# Substitutions in an antibody Fv against a DUF1993 protein

The target was a DUF1993 domain-containing protein from Chitinibacteraceae, possibly one domain of it. Its site was mostly helical, mixing charged and polar side chains with small hydrophobic ones.

Target sequence: MFDYYQLTVPVYNRALNQLAHLLDKAAEFAAHKKISDETMLGLRLAPDMFNLTKQVQIVCDNAKYCVARLSGVTAPVHEDDEKTFADLQRRIVATQEFIESLSEHDFKDAAGKTITLSFLPDHPMSADFYLLSFVQPNFYFHLTTAYAILRSNGVDIGKQDYMGQV

Starting heavy and light chains: VH: EVQLVESGGGLVQPGGSLRLSCAASGFDFGQYNMNWVRQAPGKGLEWVGFIRNLQSGETTEYSTSVKGRFTISRDNSKNTLYLQMNSLRAEDTAVYYCARSSHLTSHAFWGQGTLVTVSS VL: DIQMTQSPSSLSASVGDRVTITCRASSSVSSVHWYQQKPGKAPKLLIYDTSYLRSGVPSRFSGSGSGTDYTLTISSLQPEDFATYYCQQFSSNRYTFGQGTKLEIK

A model of the two together, with the target as the first chain:
């Protein structure tokens, strides 16, 4: 039996703290180089990939909706309207506020849930498959992509900034 | 769930010393700036000081009212925040709270507080 | 150090009233946080970064302001809103609370 709380809330919260740290380093780099927030937030790893703003939004949404779906608690709506690093930081805090409001009790029925995403209506998933094979890989894909956008553009970050201290 | 529990409060004479502890659980303690905030009986909130997270070097800042007399420390292996209070004065009488800072500087999580009474 | 002055220091109001509490900083700050405290309890964060509600805080609470002048508004008081309210700022590596505003039943 998985501990769905321990595999989500503290794990996502730790990773979101590192995303906030990466964005602080990016803002410092941008200020030093006199690069606008608009330019930095618009950076992308490839022309057909989402920009930094969208990567951060997706990271936050994966954490938020993962805990909402596994607990049954209704998630708050966050508008996709960020224009500054400060706006992105506010999304991270709002996401952390929601996921940290849940307790272990809220996940007591998680193992029995079937998750069906509105954009994939013909693909029901067991809770364990959803967690381990869908939402966690997707969360880290977008978090790593946000890291890679910043690193490839010269922000002074490395693996420890991504992982945090262990 | 995030929990903060203060302990170590009590009665102490002026000029004495006391050490407070705050036991943290439910979060990665070393990633957060941690604060002490006090409230004298019937009075408002007063920030005492904080200690930065591990990534920021665990440096400390203090209010002018306590600087030089109080020392904040942390033991991340024990998930514990400390306040060493020396040269205590009557005006240090208060309930002492620990609180966790967010990266937008707000305090969303507080302990229940521990009472320190400085009296003869 | 930046001083935070709240107005009024206390007020009496009735259930259903609209209430505004102000917080003035002695020099410009970037944002203010608002806390509610009931007797014998720890403070509770209501609003962070001037205008953002903490998860679970009712929408009747709102915050606004910039520079030196910040406000907390309760649009329609409820019985559970009678408490003491504090503003807080962080600048120059130091936090400062306002002196508090006690909201009482009329």
């Amino acid at each position: 039996m998985f501990d769905y709380y321990q595999l989500t809330v503290p794990v996502y919260n730790r990773a979101l703290n590192q995303l906030a740290h990466l964005l602080d380093k990016a803002a410092e780099f941008a200020a030093h180089k006199k690069i606008s927030d608009e330019t930095m937030l618009g950076l992308r790893l490839a022309p057909d990939m989402f920009n930094l703003t969208k990567q951060v939004q997706i990271v936050c949404d994966n954490a938020k909706y993962c805990v909402a779906r596994l607990s049954g608690v209704t998630a708050p709506v966050h508008e996709d309207d960020e224009k500054t690093f400060a706006d992105l930081q506010r999304r991270i805090v709002a996401t952390q506020e929601f996921i940290e409001s849940l307790s272990e009790h809220d996940f007591k029925d998680a193992a029995g849930k079937t998750i069906t995403l509105s954009f994939l209506p013909d693909h029901p998933m067991s809770a364990d498959f959803y967690l381990l094979s869908f939402v966690q890989p997707n969360f880290y894909f977008h978090l790593t992509t946000a890291y890679a956008i910043l690193r490839s553009n010269g922000v002074d970050i490395g693996k420890q900034d991504y992982m945090g201290q262990v | 769930e995030v929990q903060l529990v203060e302990s170590g409060g009590g009665l102490v004479q002026p000029g004495g010393s006391l050490r407070l502890s705050c036991a943290a659980s439910g979060f990665d303690f070393g990633q957060y700036n941690m604060n002490w905030v006090r409230q004298a009986p019937g009075k408002g909130l007063e920030w005492v000081g904080f200690i930065r997270n591990l990534q920021s070097g665990e440096t400390t800042e203090y209010s002018t009212s306590v600087k030089g007399r109080f020392t904040i420390s942390r033991d991340n292996s024990k998930n514990t925040l400390y306040l060493q209070m020396n040269s205590l004065r009557a005006e240090d009488t208060a309930v002492y709270y620990c609180a966790r800072s967010s990266h937008l500087t707000s305090h969303a999580f507080w302990g229940q507080g521990t009472l320190v009474t400085v009296s003869s | 150090d930046i001083q935070m002055t709240q107005s009024p220091s206390s007020l009496s109001a009735s259930v259903g009233d609209r209430v505004t509490i102000t917080c003035r900083a002695s020099s410009s700050v970037s944002s203010v946080h608002w806390y509610q405290q009931k007797p014998g309890k720890a403070p509770k964060l209501l609003i962070y970064d001037t205008s953002y509600l903490r998860s679970g805080v009712p929408s009747r609470f709102s915050g606004s302001g910039s520079g030196t002048d910040y406000t907390l508004t309760i649009s329609s008081l409820q019985p559970e809103d009678f408490a003491t309210y504090y503003c807080q700022q962080f600048s120059s590596n130091r936090y400062t609370f306002g002196q508090g505003t006690k909201l009482e039943i009329k």

Every statement about binding was inferred from predicted structures, and nothing was measured. Numbering runs sequentially along each chain. Each step modified the baseline, the best design so far.

## Step 1: Light Tyr48 to Arg, Tyr52 to Asp

Light framework Tyr48 lay against target Val93, and CDR-L2 Tyr52 against target Arg90. With both replaced, predicted affinity fell sharply. No reliable pose emerged, perhaps because charges were poor substitutes for aromatic packing.

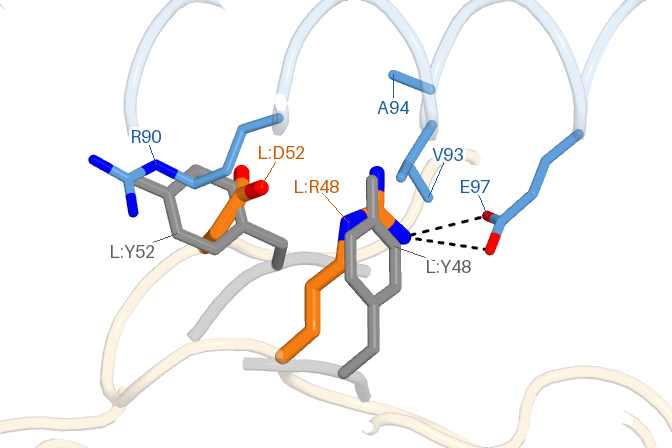
Light Tyr48 to Arg and Tyr52 to Asp near target Arg90 and Val93, with old side chains gray, new ones orange and target residues blue. Only one of the repeated predictions is pictured each time, with dashes for its possible hydrogen bonds; the description keeps to bonds found in a majority of the models.

## Step 2: Heavy His103 to Arg, Leu104 to Thr

In CDR-H3, both residues packed against target Gln89 and Val93; His103 also hydrogen-bonded to that glutamine. In this model, the pair left the binder much better at binding and became the baseline. Arg103 rested on target Ala20 and Val93, while Thr104 made little contact. New backbone hydrogen bonds from the heavy N-terminus to target Glu100 and Leu102 may have helped.

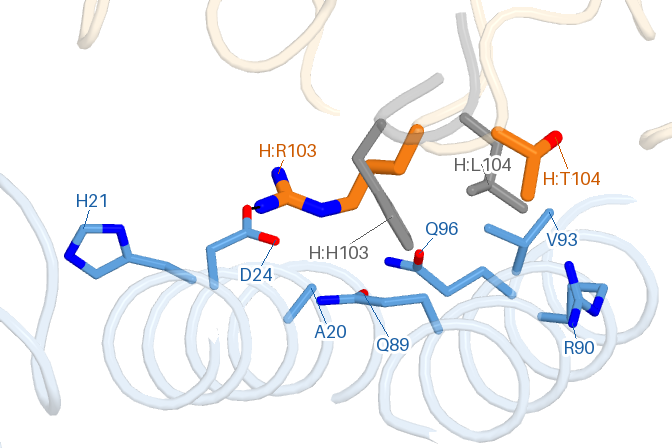
Heavy His103 to Arg and Leu104 to Thr near target Ala20, Gln89 and Val93.

## Step 3: Heavy Arg103 to His

Heavy Arg103 covered target Ala20 and Val93. With histidine restored, predicted binding dropped. His103 hydrogen-bonded to target Asn17 and Gln96, but the N-terminal backbone bonds disappeared. Arginine stayed, its long, flexible side chain apparently fitting better.

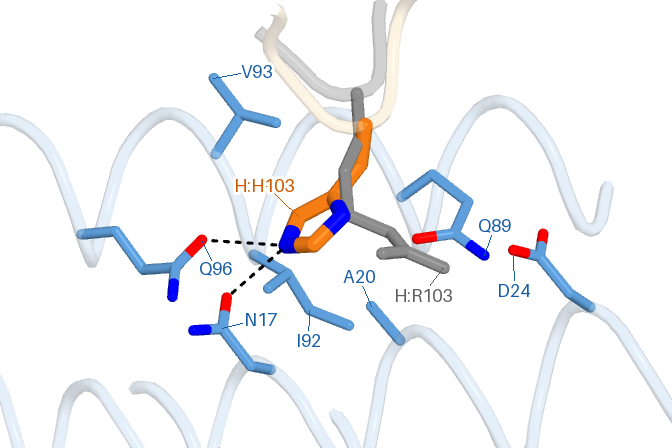
Heavy Arg103 to His near target Asn17, Ala20, Val93 and Gln96.

## Step 4: Heavy Ser102 to Arg, Ala108 to Asp

These CDR-H3 residues grazed target Val93 and Glu97, respectively. The variant's modelled binding was badly impaired. Arg102 formed a salt bridge with target Glu100, but Asp108 sat near that same carboxylate, where repulsion may have outweighed the gain.

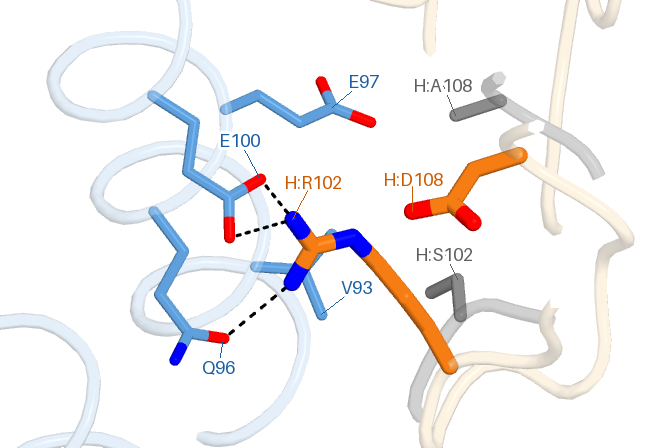
Heavy Ser102 to Arg and Ala108 to Asp near target Val93, Glu97 and Glu100.

## Step 5: Heavy Arg100 to Ile, light Tyr52 to Asp

Heavy Arg100 in CDR-H3 formed a salt bridge with target Glu100, while light Tyr52 packed and hydrogen-bonded against target Arg90. Replacing both was expected to weaken recognition greatly. The pose became uncertain, and either loss could have been responsible.

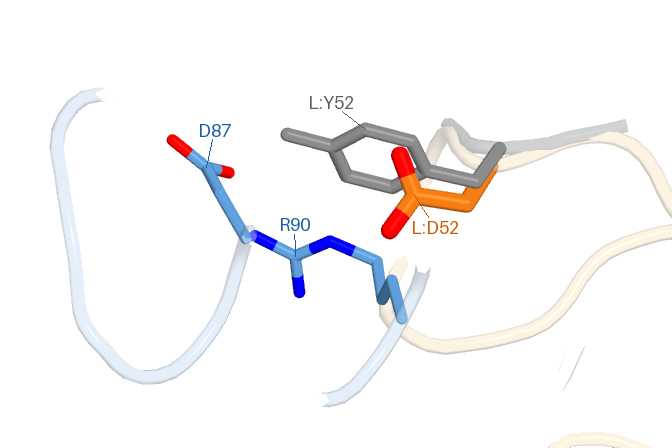
Light Tyr52 to Asp near target Asp87 and Arg90, with the variant laid onto the earlier pose.

## Step 6: Heavy Arg100 to Leu, Ser102 to Asn, light Ser55 to Ile

Heavy Arg100 paired with target Glu100; heavy Ser102 and light Ser55 only brushed target Val93 and Pro76, respectively. Through these substitutions, predicted affinity fell steeply. No dependable pose was found, plausibly because leucine could not replace the salt bridge.

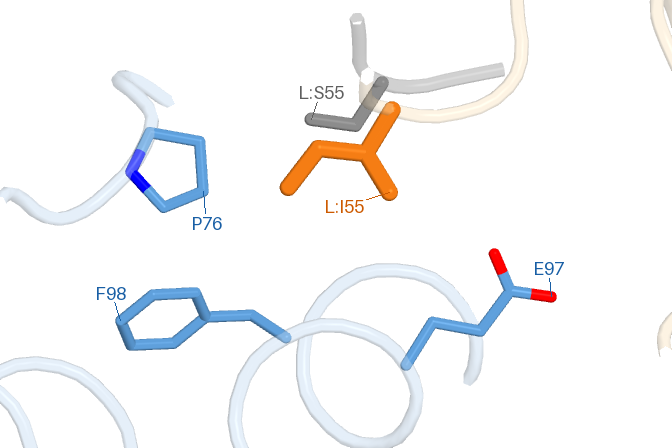
Light Ser55 to Ile near target Pro76, Glu97 and Phe98.

## Step 7: Heavy Leu54 to Thr, Thr104 to Leu, light Tyr48 to Trp

Heavy Leu54 in CDR-H2 had no stable contact, heavy Thr104 skimmed target Arg90 and Val93, and light Tyr48 leaned on target Arg90. In the model, this combination bound better and became the baseline. Leu104 packed on target Arg90 and Val93, Trp48 covered target Val93 and Ala94, and Thr54 grazed target Gln165. Fuller hydrophobic burial probably helped, though this step could not apportion credit.

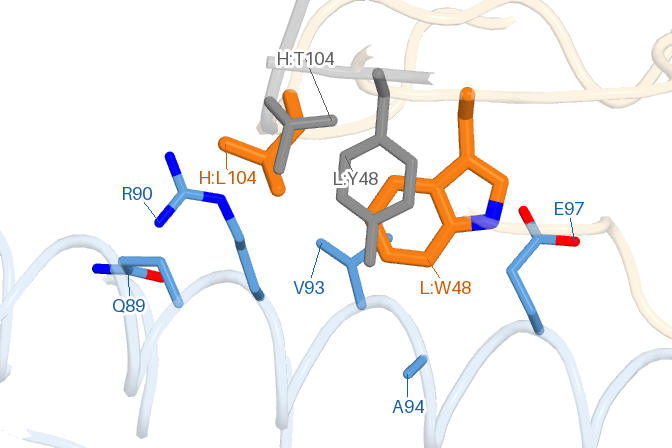
Light Tyr48 to Trp and heavy Thr104 to Leu near target Arg90, Val93 and Ala94.

## Step 8: Heavy Asp28 to Glu, Thr54 to Leu, Ser101 to Glu

Heavy Asp28 in CDR-H1 packed and formed a salt bridge with target Arg14. Heavy Thr54 grazed target Gln165, and Ser101 had no steady partner. Given these substitutions, computed binding declined. Glu28 kept the bridge without the packing, and the other contacts were unchanged, leaving the cause unclear.

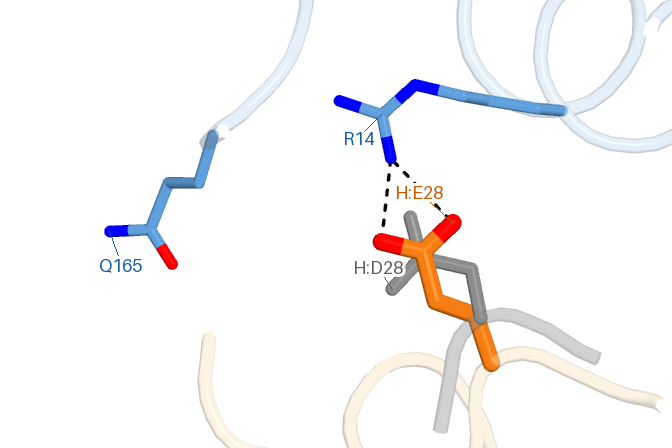
Heavy Asp28 to Glu, with target Arg14 and Gln165.

## Step 9: Heavy Asp28 to Tyr, Arg100 to Lys

These residues formed salt bridges with target Arg14 and Glu100, respectively. Binding was predicted to be severely impaired. Tyr28 packed on target Pro10 and Arg14, Lys100 kept its bridge, and heavy Tyr32 lost a hydrogen bond to target Asn13. Either substitution might have disturbed the fit.

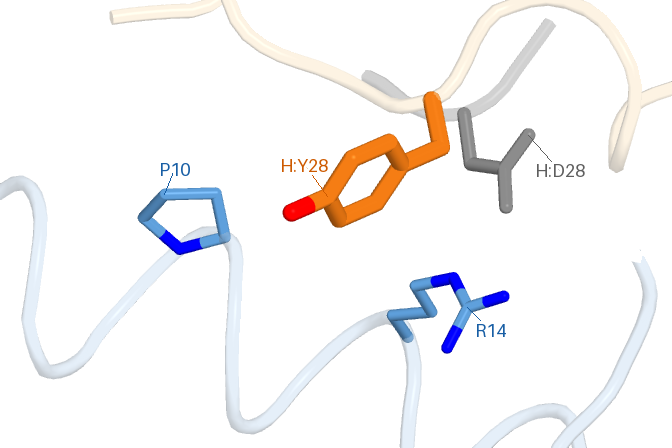
Heavy Asp28 to Tyr near target Pro10 and Arg14.

## Step 10: Heavy Asp28 to Thr

Heavy Asp28 met target Arg14 through both packing and charge. With threonine there, recognition was expected to improve, and this became the baseline. Thr28 kept only the packing. The salt bridge thus seemed dispensable, perhaps because it barely repaid the cost of stripping water from the charges.

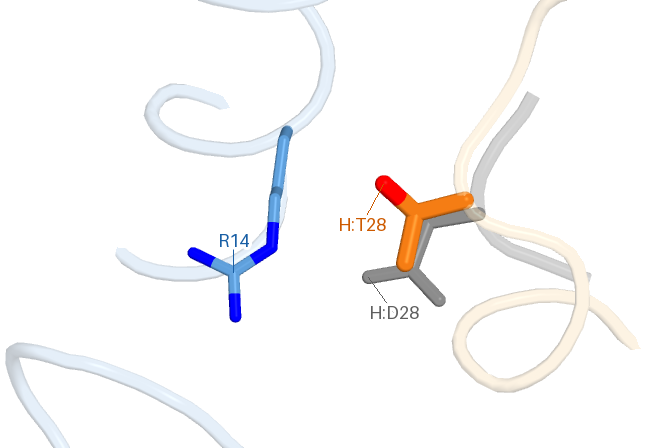
Heavy Asp28 to Thr beside target Arg14.

## Step 11: Heavy Leu104 to Pro, Phe109 to His

In CDR-H3, Leu104 packed on target Arg90 and Val93, and Phe109 on target Glu100. These substitutions lowered predicted affinity greatly. Pro104 lost contact, His109 only brushed the target, and heavy Arg103 lost a salt bridge it had acquired with target Asp24. Besides reducing packing, proline may have distorted the loop.

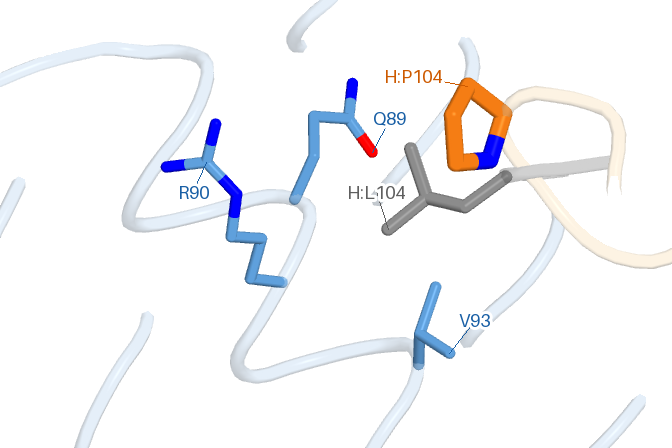
Heavy Leu104 to Pro near target Gln89, Arg90 and Val93.

## Step 12: Heavy Arg100 to Lys

Heavy Arg100 still paired with target Glu100. In this model, lysine alone left the binder far worse at binding. The bridge survived, but heavy Gln31 lost contacts with target Arg14. Charge was apparently insufficient: arginine's flat guanidinium group, with more hydrogen-bond donors, may have set the binder's position.

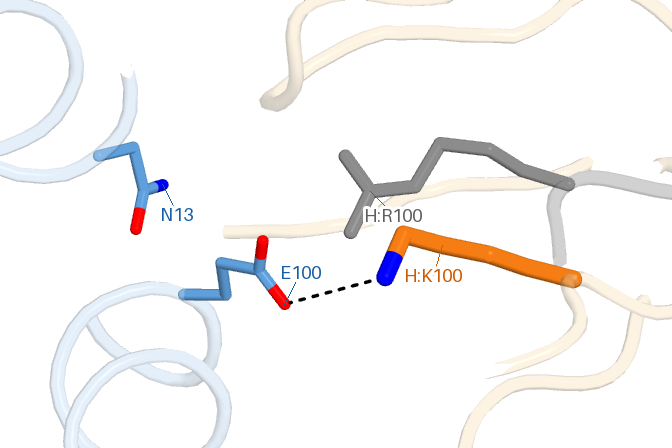
Heavy Arg100 to Lys near target Asn13 and Glu100.

## Step 13: Light Trp48 to Tyr

Light Trp48 covered target Val93 and Ala94. Given tyrosine, predicted binding dropped sharply. The smaller ring packed on target Arg90 instead, suggesting that the broad indole suited this hydrophobic patch and had contributed to the gain in step 7.

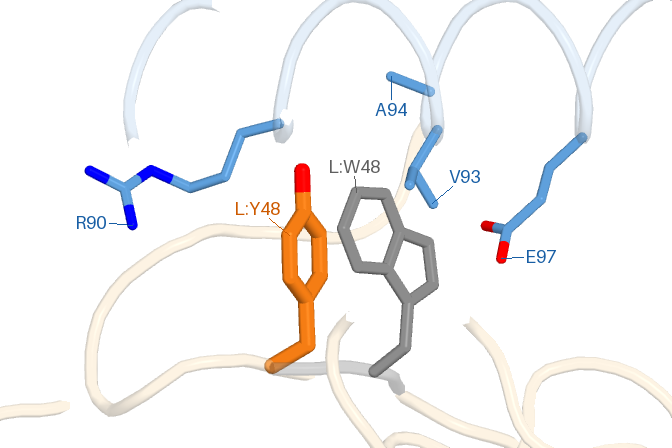
Light Trp48 to Tyr near target Arg90, Val93 and Ala94.

## Step 14: Heavy Leu104 to Val, light Ser55 to Asn

Heavy Leu104 spanned target Arg90 and Val93, while light Ser55 in CDR-L2 skimmed target Glu97, Phe98 and Ser101. The variant's computed binding was greatly impaired. Asn55 packed on target Phe98 and hydrogen-bonded to target Ser101, but the shorter Val104 reached only target Val93, possibly the costlier change.

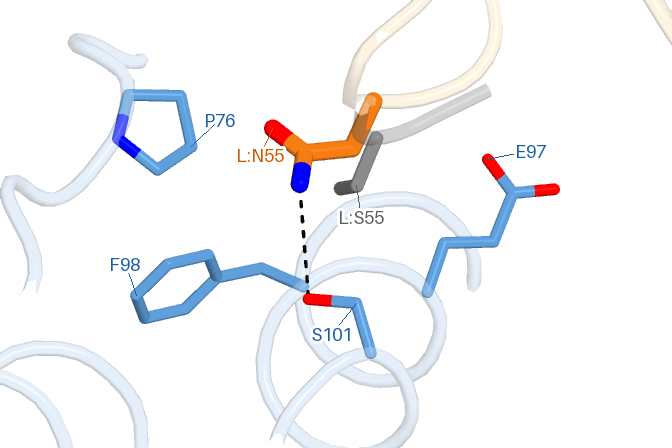
Light Ser55 to Asn near target Glu97, Phe98 and Ser101.

## Step 15: Heavy Gln55 to Tyr, Leu104 to Val

Heavy Gln55 in CDR-H2 rested on target His21, and Leu104 on target Arg90 and Val93. With both changed, recognition was expected to deteriorate greatly. Tyr55 added packing and a hydrogen bond with target Gln18, while Val104 again missed target Arg90. Valine was the shared suspect, though it was never tested alone.

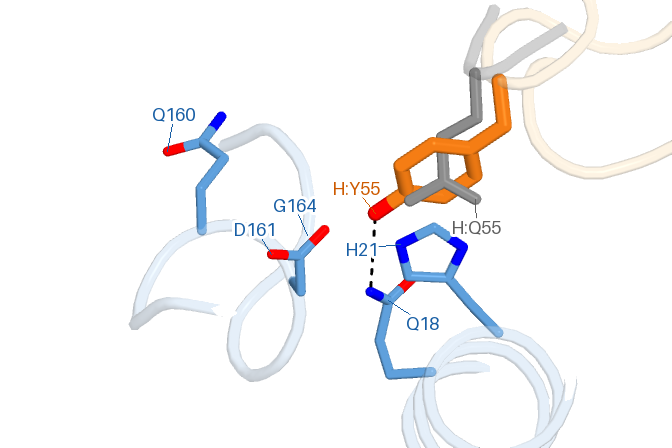
Heavy Gln55 to Tyr near target Gln18 and His21.

## Step 16: Heavy Tyr32 to Ala

Heavy Tyr32 in CDR-H1 hydrogen-bonded to target Asn13 and Asn17. Through this substitution, predicted affinity fell substantially. Alanine reached neither, and neighbouring heavy Gln31 also lost contacts, suggesting that the tyrosine anchored this loop.

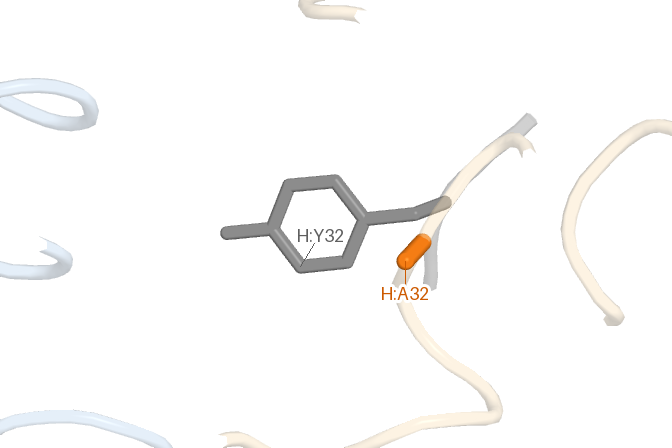
Heavy Tyr32 to Ala, with the old binder laid onto the new pose and no target residue close enough to draw.

## Step 17: Heavy Gln55 to Asn, light Trp48 to Arg, Asp49 to Tyr

Heavy Gln55 touched target His21, light Trp48 covered target Val93 and Ala94, and light Asp49 in CDR-L2 formed a salt bridge with target Arg90. In the model, this variant bound far worse. It had no reliable pose, plausibly because it gave up both the indole and the salt bridge.

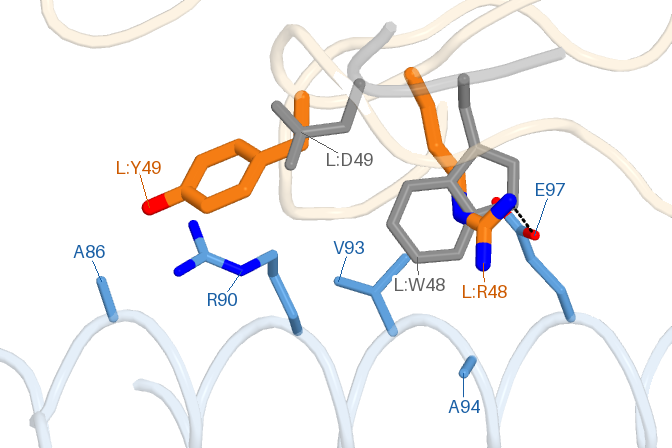
Light Trp48 to Arg and Asp49 to Tyr near target Arg90, Val93 and Ala94.

## What the predictions favored

The best design came from step 10, carrying heavy Asp28 to Thr, Leu54 to Thr and His103 to Arg, plus light Tyr48 to Trp. Its interface was confidently modelled, and it was predicted to bind far better than the start.

Final heavy and light chains: VH: EVQLVESGGGLVQPGGSLRLSCAASGFTFGQYNMNWVRQAPGKGLEWVGFIRNTQSGETTEYSTSVKGRFTISRDNSKNTLYLQMNSLRAEDTAVYYCARSSRLTSHAFWGQGTLVTVSS VL: DIQMTQSPSSLSASVGDRVTITCRASSSVSSVHWYQQKPGKAPKLLIWDTSYLRSGVPSRFSGSGSGTDYTLTISSLQPEDFATYYCQQFSSNRYTFGQGTKLEIK

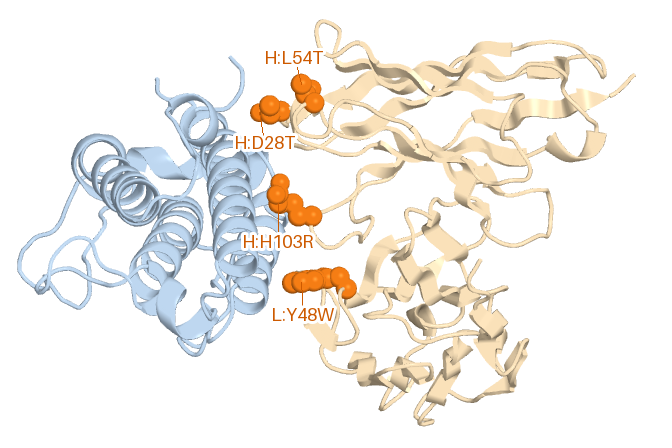
The final complex, with the target pale blue, the binder pale orange and side chains differing from the start as orange spheres.

Single substitutions gave the firmest guidance. The predictions favored arginine at heavy 100 for target Glu100, arginine at heavy 103 by target Ala20 and Asp24, and tryptophan at light 48 over target Val93 and Ala94. They also favored hydrogen-bonding tyrosine at heavy 32 for target Asn13 and Asn17, and small, neutral threonine at heavy 28 against target Arg14.

Combined substitutions suggested, less firmly, keeping hydrophobic heavy Leu104, acidic light Asp49 and aromatic light Tyr52 around target Arg90. The predictions disfavored swapping heavy Arg100 even for lysine, shrinking the rings at heavy 32 or light 48, and probably placing an acid beside target Glu100.